Engineer: What surface does this 72-residue minibinder cover on its target, a bacterial MnmC-like methyltransferase domain-containing protein?

Target: MKNEEFFAGPKVEVRLTRDGSATLYVPALNEQYHSRHGARQESEFVYLQAGLAPLLAVGAGQRGRPPVRLLEVGLGTGLNALLTLHHAQQAGAAVAYDALETLPLPAAVVAALAPEWEAQPGEAGRWFRALHAAPWGEAHPLAPEFCLTKLHQPLQEAALPTAHYDLIYFDAFAPEKQPELWEEAIFRQLYNAAAPGAALVSYCAQGQFRRNLRAAGWLTEKLPGPPGKREMTRARKQPAD

Starting binder: MKIIVDIPEEEAKKKTLEDFIFLAGLLIAAVKKRIGDENINVVFGISKIVKNGKEYTRIEAMPEEEYERLLR

Co-folded model of the target and the binder:
Amino acid sequence: MKNEEFFAGPKVEVRLTRDGSATLYVPALNEQYHSRHGARQESEFVYLQAGLAPLLAVGAGQRGRPPVRLLEVGLGTGLNALLTLHHAQQAGAAVAYDALETLPLPAAVVAALAPEWEAQPGEAGRWFRALHAAPWGEAHPLAPEFCLTKLHQPLQEAALPTAHYDLIYFDAFAPEKQPELWEEAIFRQLYNAAAPGAALVSYCAQGQFRRNLRAAGWLTEKLPGPPGKREMTRARKQPAD
Amino acid sequence: MKIIVDIPEEEAKKKTLEDFIFLAGLLIAAVKKRIGDENINVVFGISKIVKNGKEYTRIEAMPEEEYERLLR
Repeated sequence: MKNEEFFAGPKVEVRLTRDGSATLYVPALNEQYHSRHGARQESEFVYLQAGLAPLLAVGAGQRGRPPVRLLEVGLGTGLNALLTLHHAQQAGAAVAYDALETLPLPAAVVAALAPEWEAQPGEAGRWFRALHAAPWGEAHPLAPEFCLTKLHQPLQEAALPTAHYDLIYFDAFAPEKQPELWEEAIFRQLYNAAAPGAALVSYCAQGQFRRNLRAAGWLTEKLPGPPGKREMTRARKQPAD
Repeated sequence: MKIIVDIPEEEAKKKTLEDFIFLAGLLIAAVKKRIGDENINVVFGISKIVKNGKEYTRIEAMPEEEYERLLR
């Protein structure tokens, strides 16, 4: 398979062959990466500031209170989890972090990505390696107040607890890539797993996404997006009466 | 500057094309981050190699300019 736009500006062109070896030059992969994994700035703005920070501000997870119960759809490289660990630790808050993922990173890939994390101050490199080395299917403390449970299964098949999560990071691949994860039934499953008053945050601002959330019972908000983006979505489950 | 990852063949053979496309995105982003330029073109390659009698699937990413030097 040959690239369509080999020398087009900032794009990556595809050079994949069917015979099992290739140079791959993939514009769609560059766009796919940006929409799923986001830059650190996007993660800080969408997931940490709009999602976690309001909980920390009212003292959630502090000593004497239950940990913040958080579900992430799409662990990926662990960026959101590690940022959540950092912010929770700064606030002295405990977090129980459940992450769904179907594509674990190979150890060699983790090793290749680790230098960027190791170059950062503090414990980021150690947390990055420990996150990816943690066993699947069981609660694993990464830090005294941060407990990670990695769940190796697709969301559609997960048996999530009822009324349990205070916060949901919905960071799945874009609807064009994984349309099955963006249907009303998925958001109803998440709604049932969410505690009263819980929030769901996502980079996605598409109207159909918001309509599917509302059809599943969520109260949606349009929020300003990070620099370079106009909007993001936060949704809320009605508090208990 | 390039990133090279050698995945043991016993692990690599369990992966689909879509799995490798996902891994490509991660390496491409890492190259851009290390260079400090999100707008450069990055080339991703898949090949097979043997090290000490053991087979690996090699995945690698590098700036397009560096790749073109290797062709010449």

Analyst: A patch of strands, helices and loops that mixes hydrophobic and polar side chains. Every structure and outcome here comes from computation, with no laboratory measurement behind it.

Engineer: Take glycine in place of Asp6, in the binder's first strand. Does the binder become less sticky?

Analyst: The starting design has no reliable placement on the target, so Asp6 has no known partners. Yes, the mutant is predicted to be less sticky, and it remains unplaced. Glycine's flexibility may destabilize the strand.

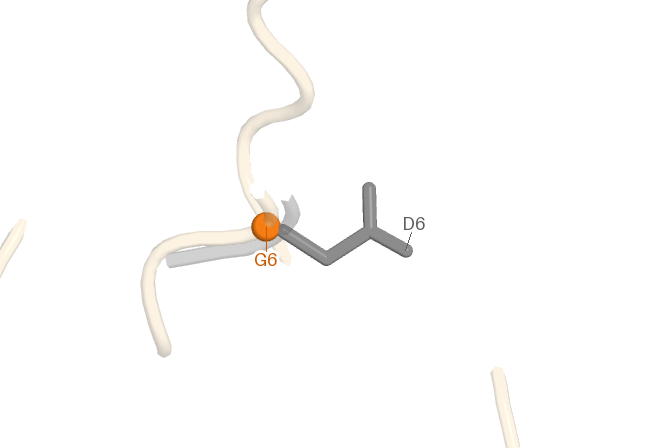
Glycine in place of Asp6, with the old binder overlaid on the new pose and no target residue near enough to draw; close-ups show old side chains gray, new ones orange and target residues blue. These views use one predicted model apiece and draw its polar contacts as dashes; a bond that most other predictions lack is treated as absent in the text.

Engineer: Verdict on glutamine in place of Leu26, in the binder's second helix?

Analyst: Leu26's contacts are equally uncertain. The prediction is detrimental, again without a trustworthy pose. Losing hydrophobic surface may be the cost.

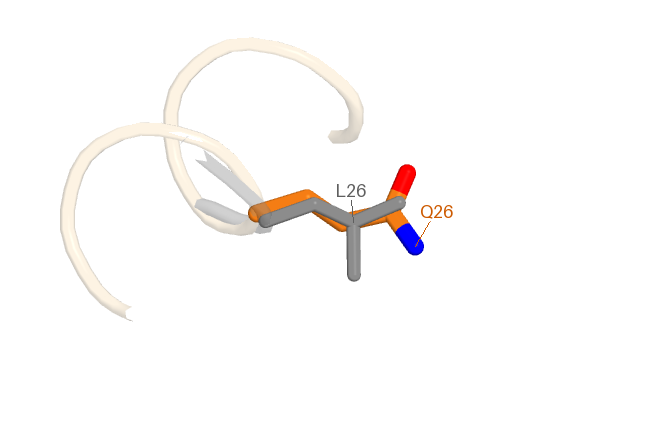
Glutamine in place of Leu26, overlaid, with no target residue in range.

Engineer: Is the binder stronger or weaker with glutamate in place of Phe22, in that helix, and phenylalanine in place of Tyr67, in the third?

Analyst: Neither original residue has an assignable partner. It is predicted to be weaker. The pose stays unresolved, and I cannot divide the blame between the replacements.

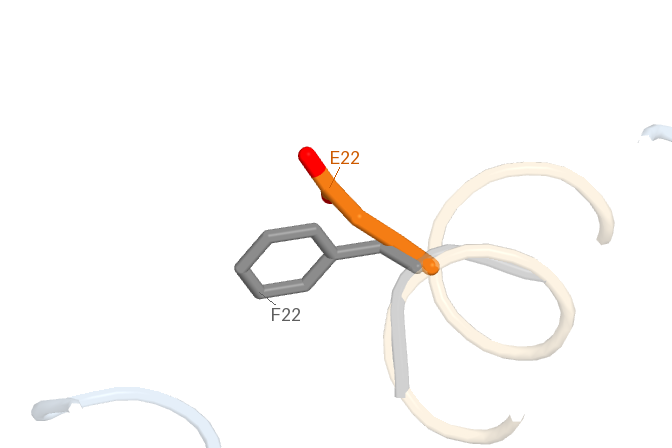
Glutamate in place of Phe22, overlaid, with no target residue in range.

Engineer: Does arginine in place of Lys33, in the second helix, make the starting design less sticky?

Analyst: Lys33 has no defined contacts either. No, the mutant is predicted to be far stickier and becomes the best design so far. A credible pose appears, with Arg33 forming a salt bridge to the target's Glu116. Both side chains are positive, so arginine's longer reach and broad hydrogen-bonding tip probably matter.

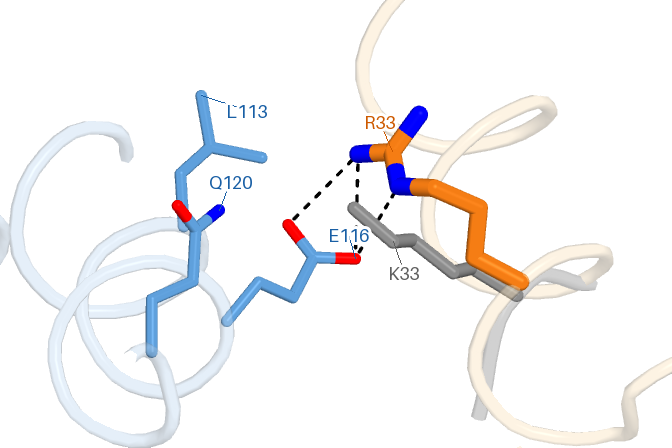
Arginine in place of Lys33, with target residues Leu113, Glu116 and Gln120.

Engineer: Building on that, what is the verdict on leucine in place of Ile40, in a loop, with tyrosine in place of Lys48, in the second strand?

Analyst: Ile40 grazes the target's Asn30, and Lys48 has no lasting partner. The pair is predicted to be detrimental and is dropped. Leu40 still grazes Asn30, and Tyr48 brushes the target's Ala22. The binder's Phe44 and Ile46 even gain backbone hydrogen bonds to the target's Val26 and Leu24, so the contacts don't explain the loss.

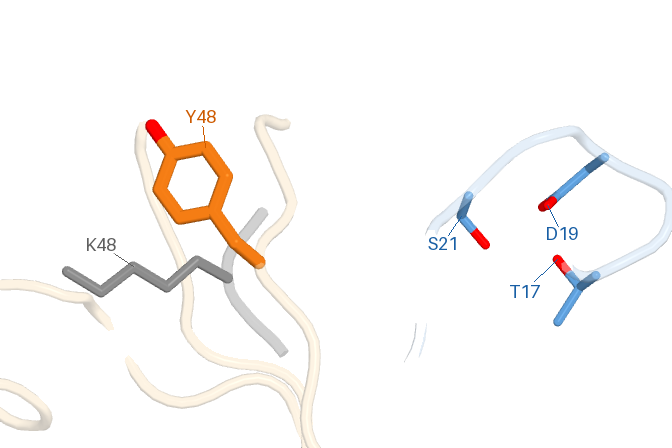
Tyrosine in place of Lys48, with target residues Thr17, Asp19 and Ser21.

Engineer: Stronger or weaker with aspartate in place of Ala29, in the second helix?

Analyst: Ala29 makes no consistent contact. The mutant is modelled as stronger, so Asp29 stays. It hydrogen-bonds to the target's Ser35, while the binder's Ile46 gains a backbone bond to the target's Leu24. A carboxylate can accept a bond from serine's hydroxyl, which alanine's methyl cannot, and that may steady the pose.

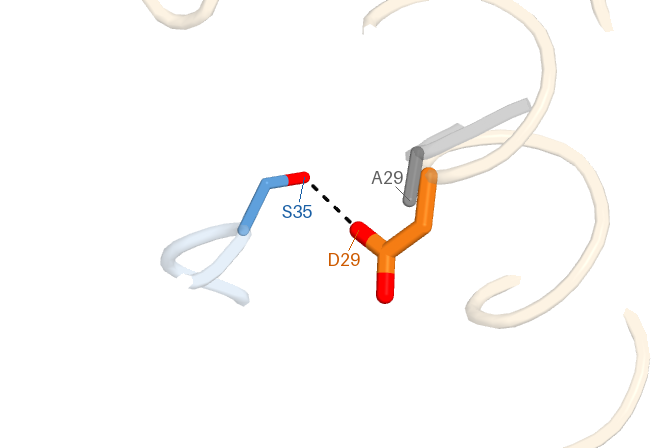
Aspartate in place of Ala29, with target residue Ser35.

Engineer: With tryptophan in place of Arg33, does the binder become less sticky?

Analyst: Arg33 holds the salt bridge to the target's Glu116. Yes, less sticky by prediction, so arginine remains. Trp33 lies against the target's Pro115, Glu116 and Ala119, and the binder shifts. Its Leu26 reaches the target's Leu113, but its Leu23 leaves the target's Leu103. The added packing apparently cannot replace the charge pair.

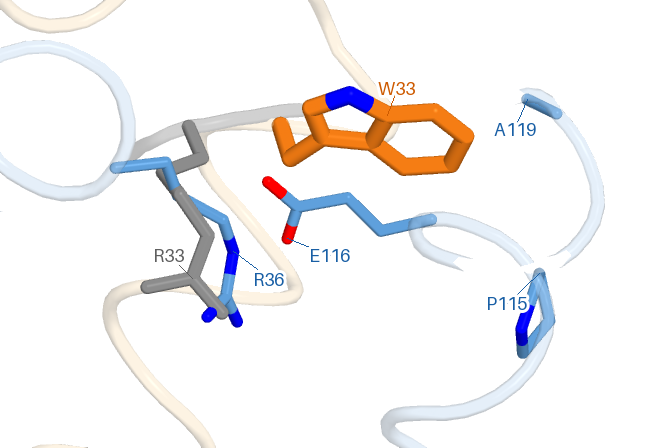
Tryptophan in place of Arg33, with target residues Arg36, Pro115, Glu116 and Ala119.

Engineer: Verdict on tyrosine in place of Phe22 together with phenylalanine in place of Tyr67?

Analyst: Phe22 rests against the target's Leu103 and Phe173, and Tyr67 against its Arg15. The pair is computed to be beneficial, and both carry forward. Tyr22 keeps the same partners, Phe67 now meets the target's Tyr25, and the binder's Leu23 loses the target's Leu103. Keeping a ring at 22 preserves that packing, and ring-to-ring contact at 67 may help, but neither replacement can be credited alone.

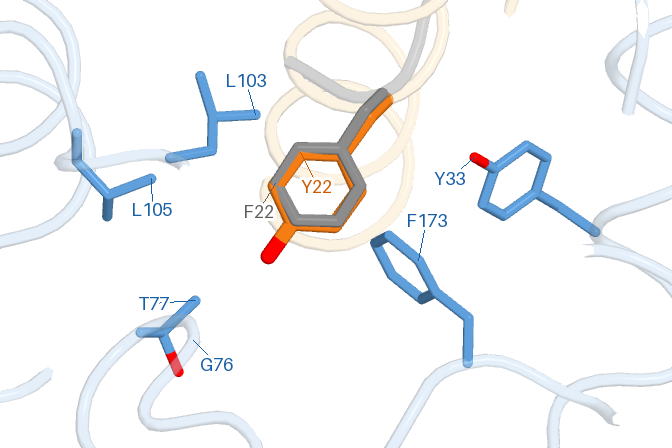
Tyrosine in place of Phe22, with target residues including Tyr33, Leu103 and Phe173.

Engineer: Is phenylalanine in place of Leu23, next along the helix, stronger or weaker than the best design so far?

Analyst: Leu23 touches only the target's Pro106. The prediction is a stronger binder, and Phe23 is kept. It spreads across the target's Leu103, Leu105, Pro106 and Val109. The pose moves, bringing the binder's Ser47 against the target's Thr23. The larger ring probably covers this hydrophobic patch more fully.

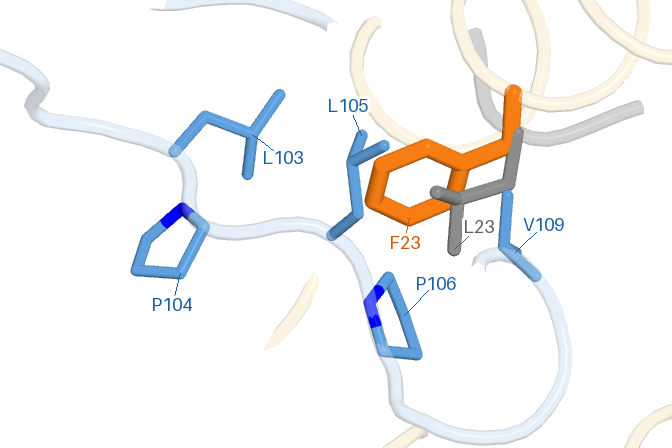
Phenylalanine in place of Leu23, with target residues Leu103, Pro104, Leu105, Pro106 and Val109.

Engineer: Does glutamine in place of Arg72, at the binder's tail, reduce stickiness?

Analyst: Arg72 has no regular partner. No, the mutant is expected to be about equally sticky, and it is not kept. Gln72 finds no partner either, so the lost charge seems unimportant.

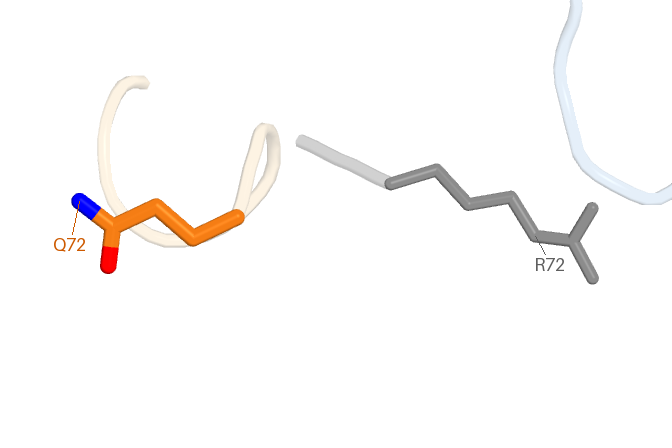
Glutamine in place of Arg72, overlaid, with no target residue in range.

Engineer: Verdict on tyrosine in place of Lys15, in a loop, plus lysine in place of Phe20, in the second helix?

Analyst: Lys15 skims the target's Leu103, Pro104 and Pro106, while Phe20 has no stable contact. The pair is predicted to be beneficial and joins the best design so far. Tyr15 settles against Leu103 and Pro106 and hydrogen-bonds to Pro104's backbone, while Lys20 stays unengaged. The binder's Lys32 also gains a hydrogen bond to the target's His34, and its Phe44 meets the target's Leu29. Tyrosine plausibly suits a loop offering both greasy side chains and free backbone, though Lys20 may contribute indirectly.

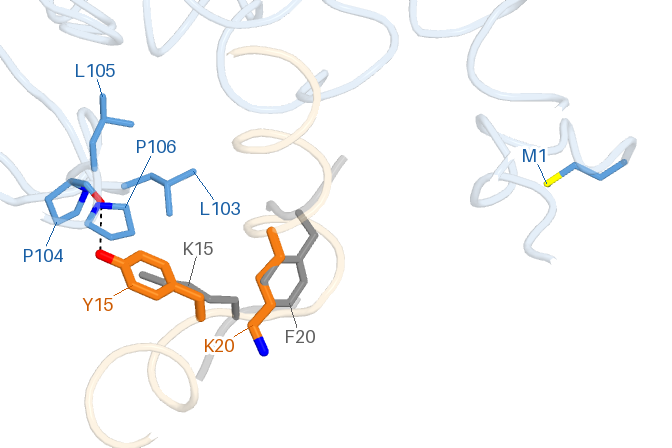
Tyrosine in place of Lys15 and lysine in place of Phe20, with target residues including Leu103, Pro104 and Pro106.

Engineer: Stronger or weaker with glutamate in place of Tyr22?

Analyst: Tyr22 sits against the target's Leu103 and Phe173. The mutant is modelled as weaker, so tyrosine stays. Glu22 hydrogen-bonds to the target's Tyr33, touches Leu103 and forms a salt bridge with the target's Lys177, but leaves Phe173. The pose shifts, and the binder loses Lys32's hydrogen bond, Arg33's packing against the target's Glu116 and Phe44's contact with the target's Leu29. The new polar bonds seem to cost more than they return.

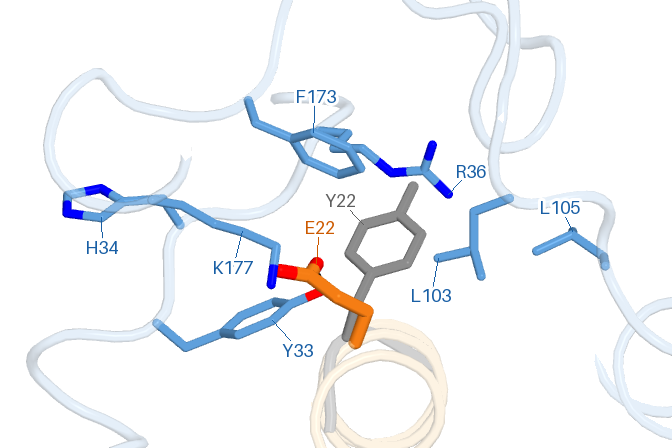
Glutamate in place of Tyr22, with target residues including Tyr33, Leu103, Phe173 and Lys177.

Engineer: Does aspartate in place of Leu71, in the tail, make the binder less sticky?

Analyst: Leu71 leans on the target's Arg15. No, predicted stickiness is about the same, and leucine stays. Asp71 merely brushes the target's Arg18, and the binder's Leu70 loses its backbone bond to that arginine. These tail contacts apparently carry little weight.

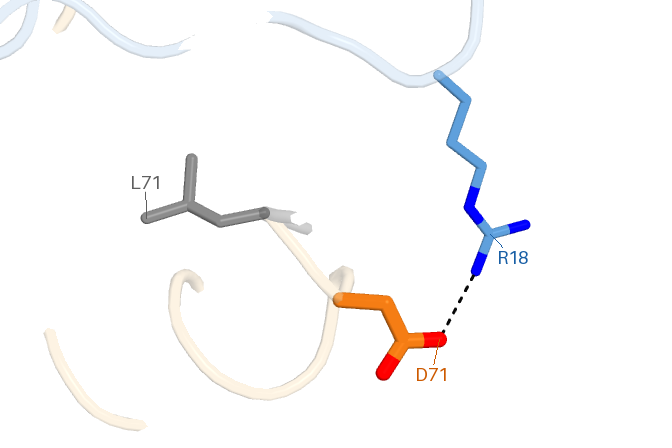
Aspartate in place of Leu71, overlaid, with target residue Arg18.

Engineer: Verdict on isoleucine in place of Lys32, in the second helix?

Analyst: Lys32 hydrogen-bonds to the target's His34. The computed effect is neutral, and lysine is retained. Ile32 has no steady partner, the binder shifts, and its Ile46 loses the backbone bond to the target's Leu24. Those bonds look dispensable, or something unseen offsets their loss.

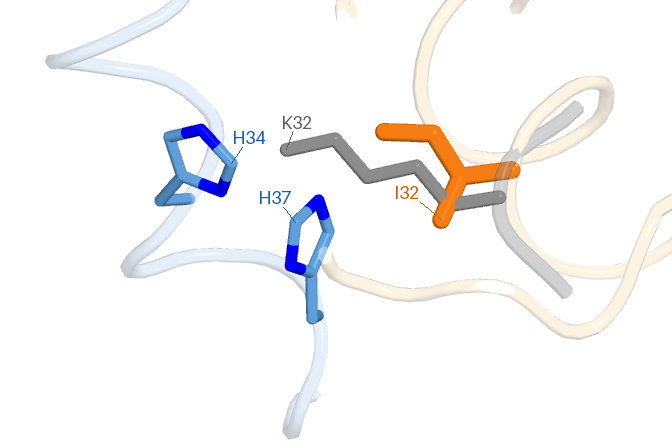
Isoleucine in place of Lys32, with target residues His34 and His37.

Engineer: Stronger or weaker with aspartate in place of Leu27, in the same helix?

Analyst: Leu27 only grazes the target's Ala112 and Leu113. The mutant is predicted to be far weaker and is discarded. No dependable pose survives. A carboxylate beside those hydrophobic residues, near the target's acidic Glu116, is probably costly, and it could also upset the binder's fold. Light contact does not make a position free to change.

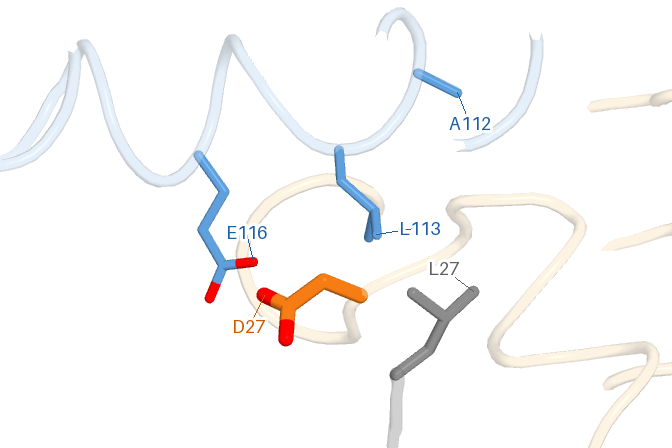
Aspartate in place of Leu27, with target residues Ala112, Leu113 and Glu116.

Engineer: Is the binder less sticky with tyrosine in place of Arg72?

Analyst: By now Arg72 lightly touches the target's Leu16 and Arg18. No, it is predicted to be about as sticky, so arginine stays. Tyr72 presses against both, the binder's Leu17 meets the target's Leu24, and its Leu71 makes a backbone hydrogen bond to Arg18. As with glutamine, this end seems indifferent to the side chain.

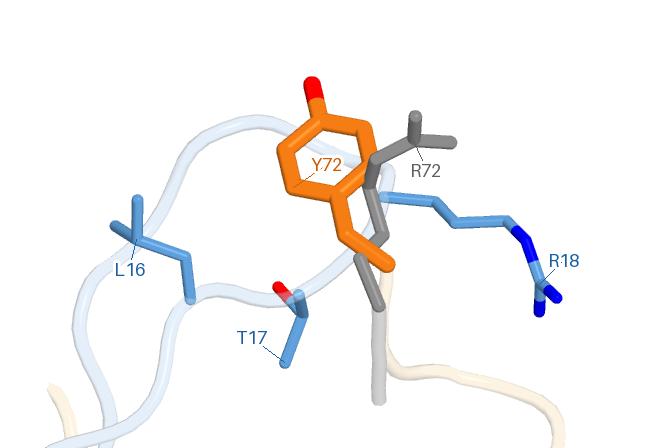
Tyrosine in place of Arg72, with target residues Leu16, Thr17 and Arg18.

Engineer: Which design is best overall?

Analyst: The one carrying Tyr15, Lys20, Tyr22, Phe23, Asp29, Arg33 and Phe67. Its predicted binding far exceeds the starting design's, and its modelled interface is confident.

Final binder: MKIIVDIPEEEAKKYTLEDKIYFAGLLIDAVKRRIGDENINVVFGISKIVKNGKEYTRIEAMPEEEFERLLR

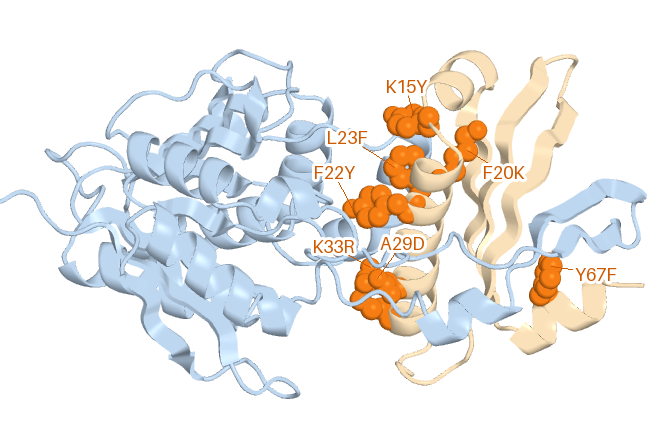
The final complex, with the target pale blue, the binder pale orange and side chains that differ from the start as orange spheres.

Engineer: So what does this target want from a binder?

Analyst: The predictions favor aromatic rings at binder positions 15, 22 and 23, covering the target's Leu103 to Val109 stretch and Phe173. They favor leucines at binder positions 26 and 27, with Leu26 meeting the target's Thr77, Leu105 and Leu113, and arginine at 33 opposite the target's Glu116. Aspartate is preferred to alanine at binder position 29, although its bond to the target's Ser35 is not evident in the final model. The binder's second strand and Phe67 extend the interface along the target's Leu24 to Val26, while binder positions 32, 71 and 72 tolerate the replacements tried.

Avoid acids at binder positions 22 and 27, glutamine at 26, glycine at 6 and tryptophan at 33. Extra contacts alone do not ensure better predicted binding, especially when they displace existing ones.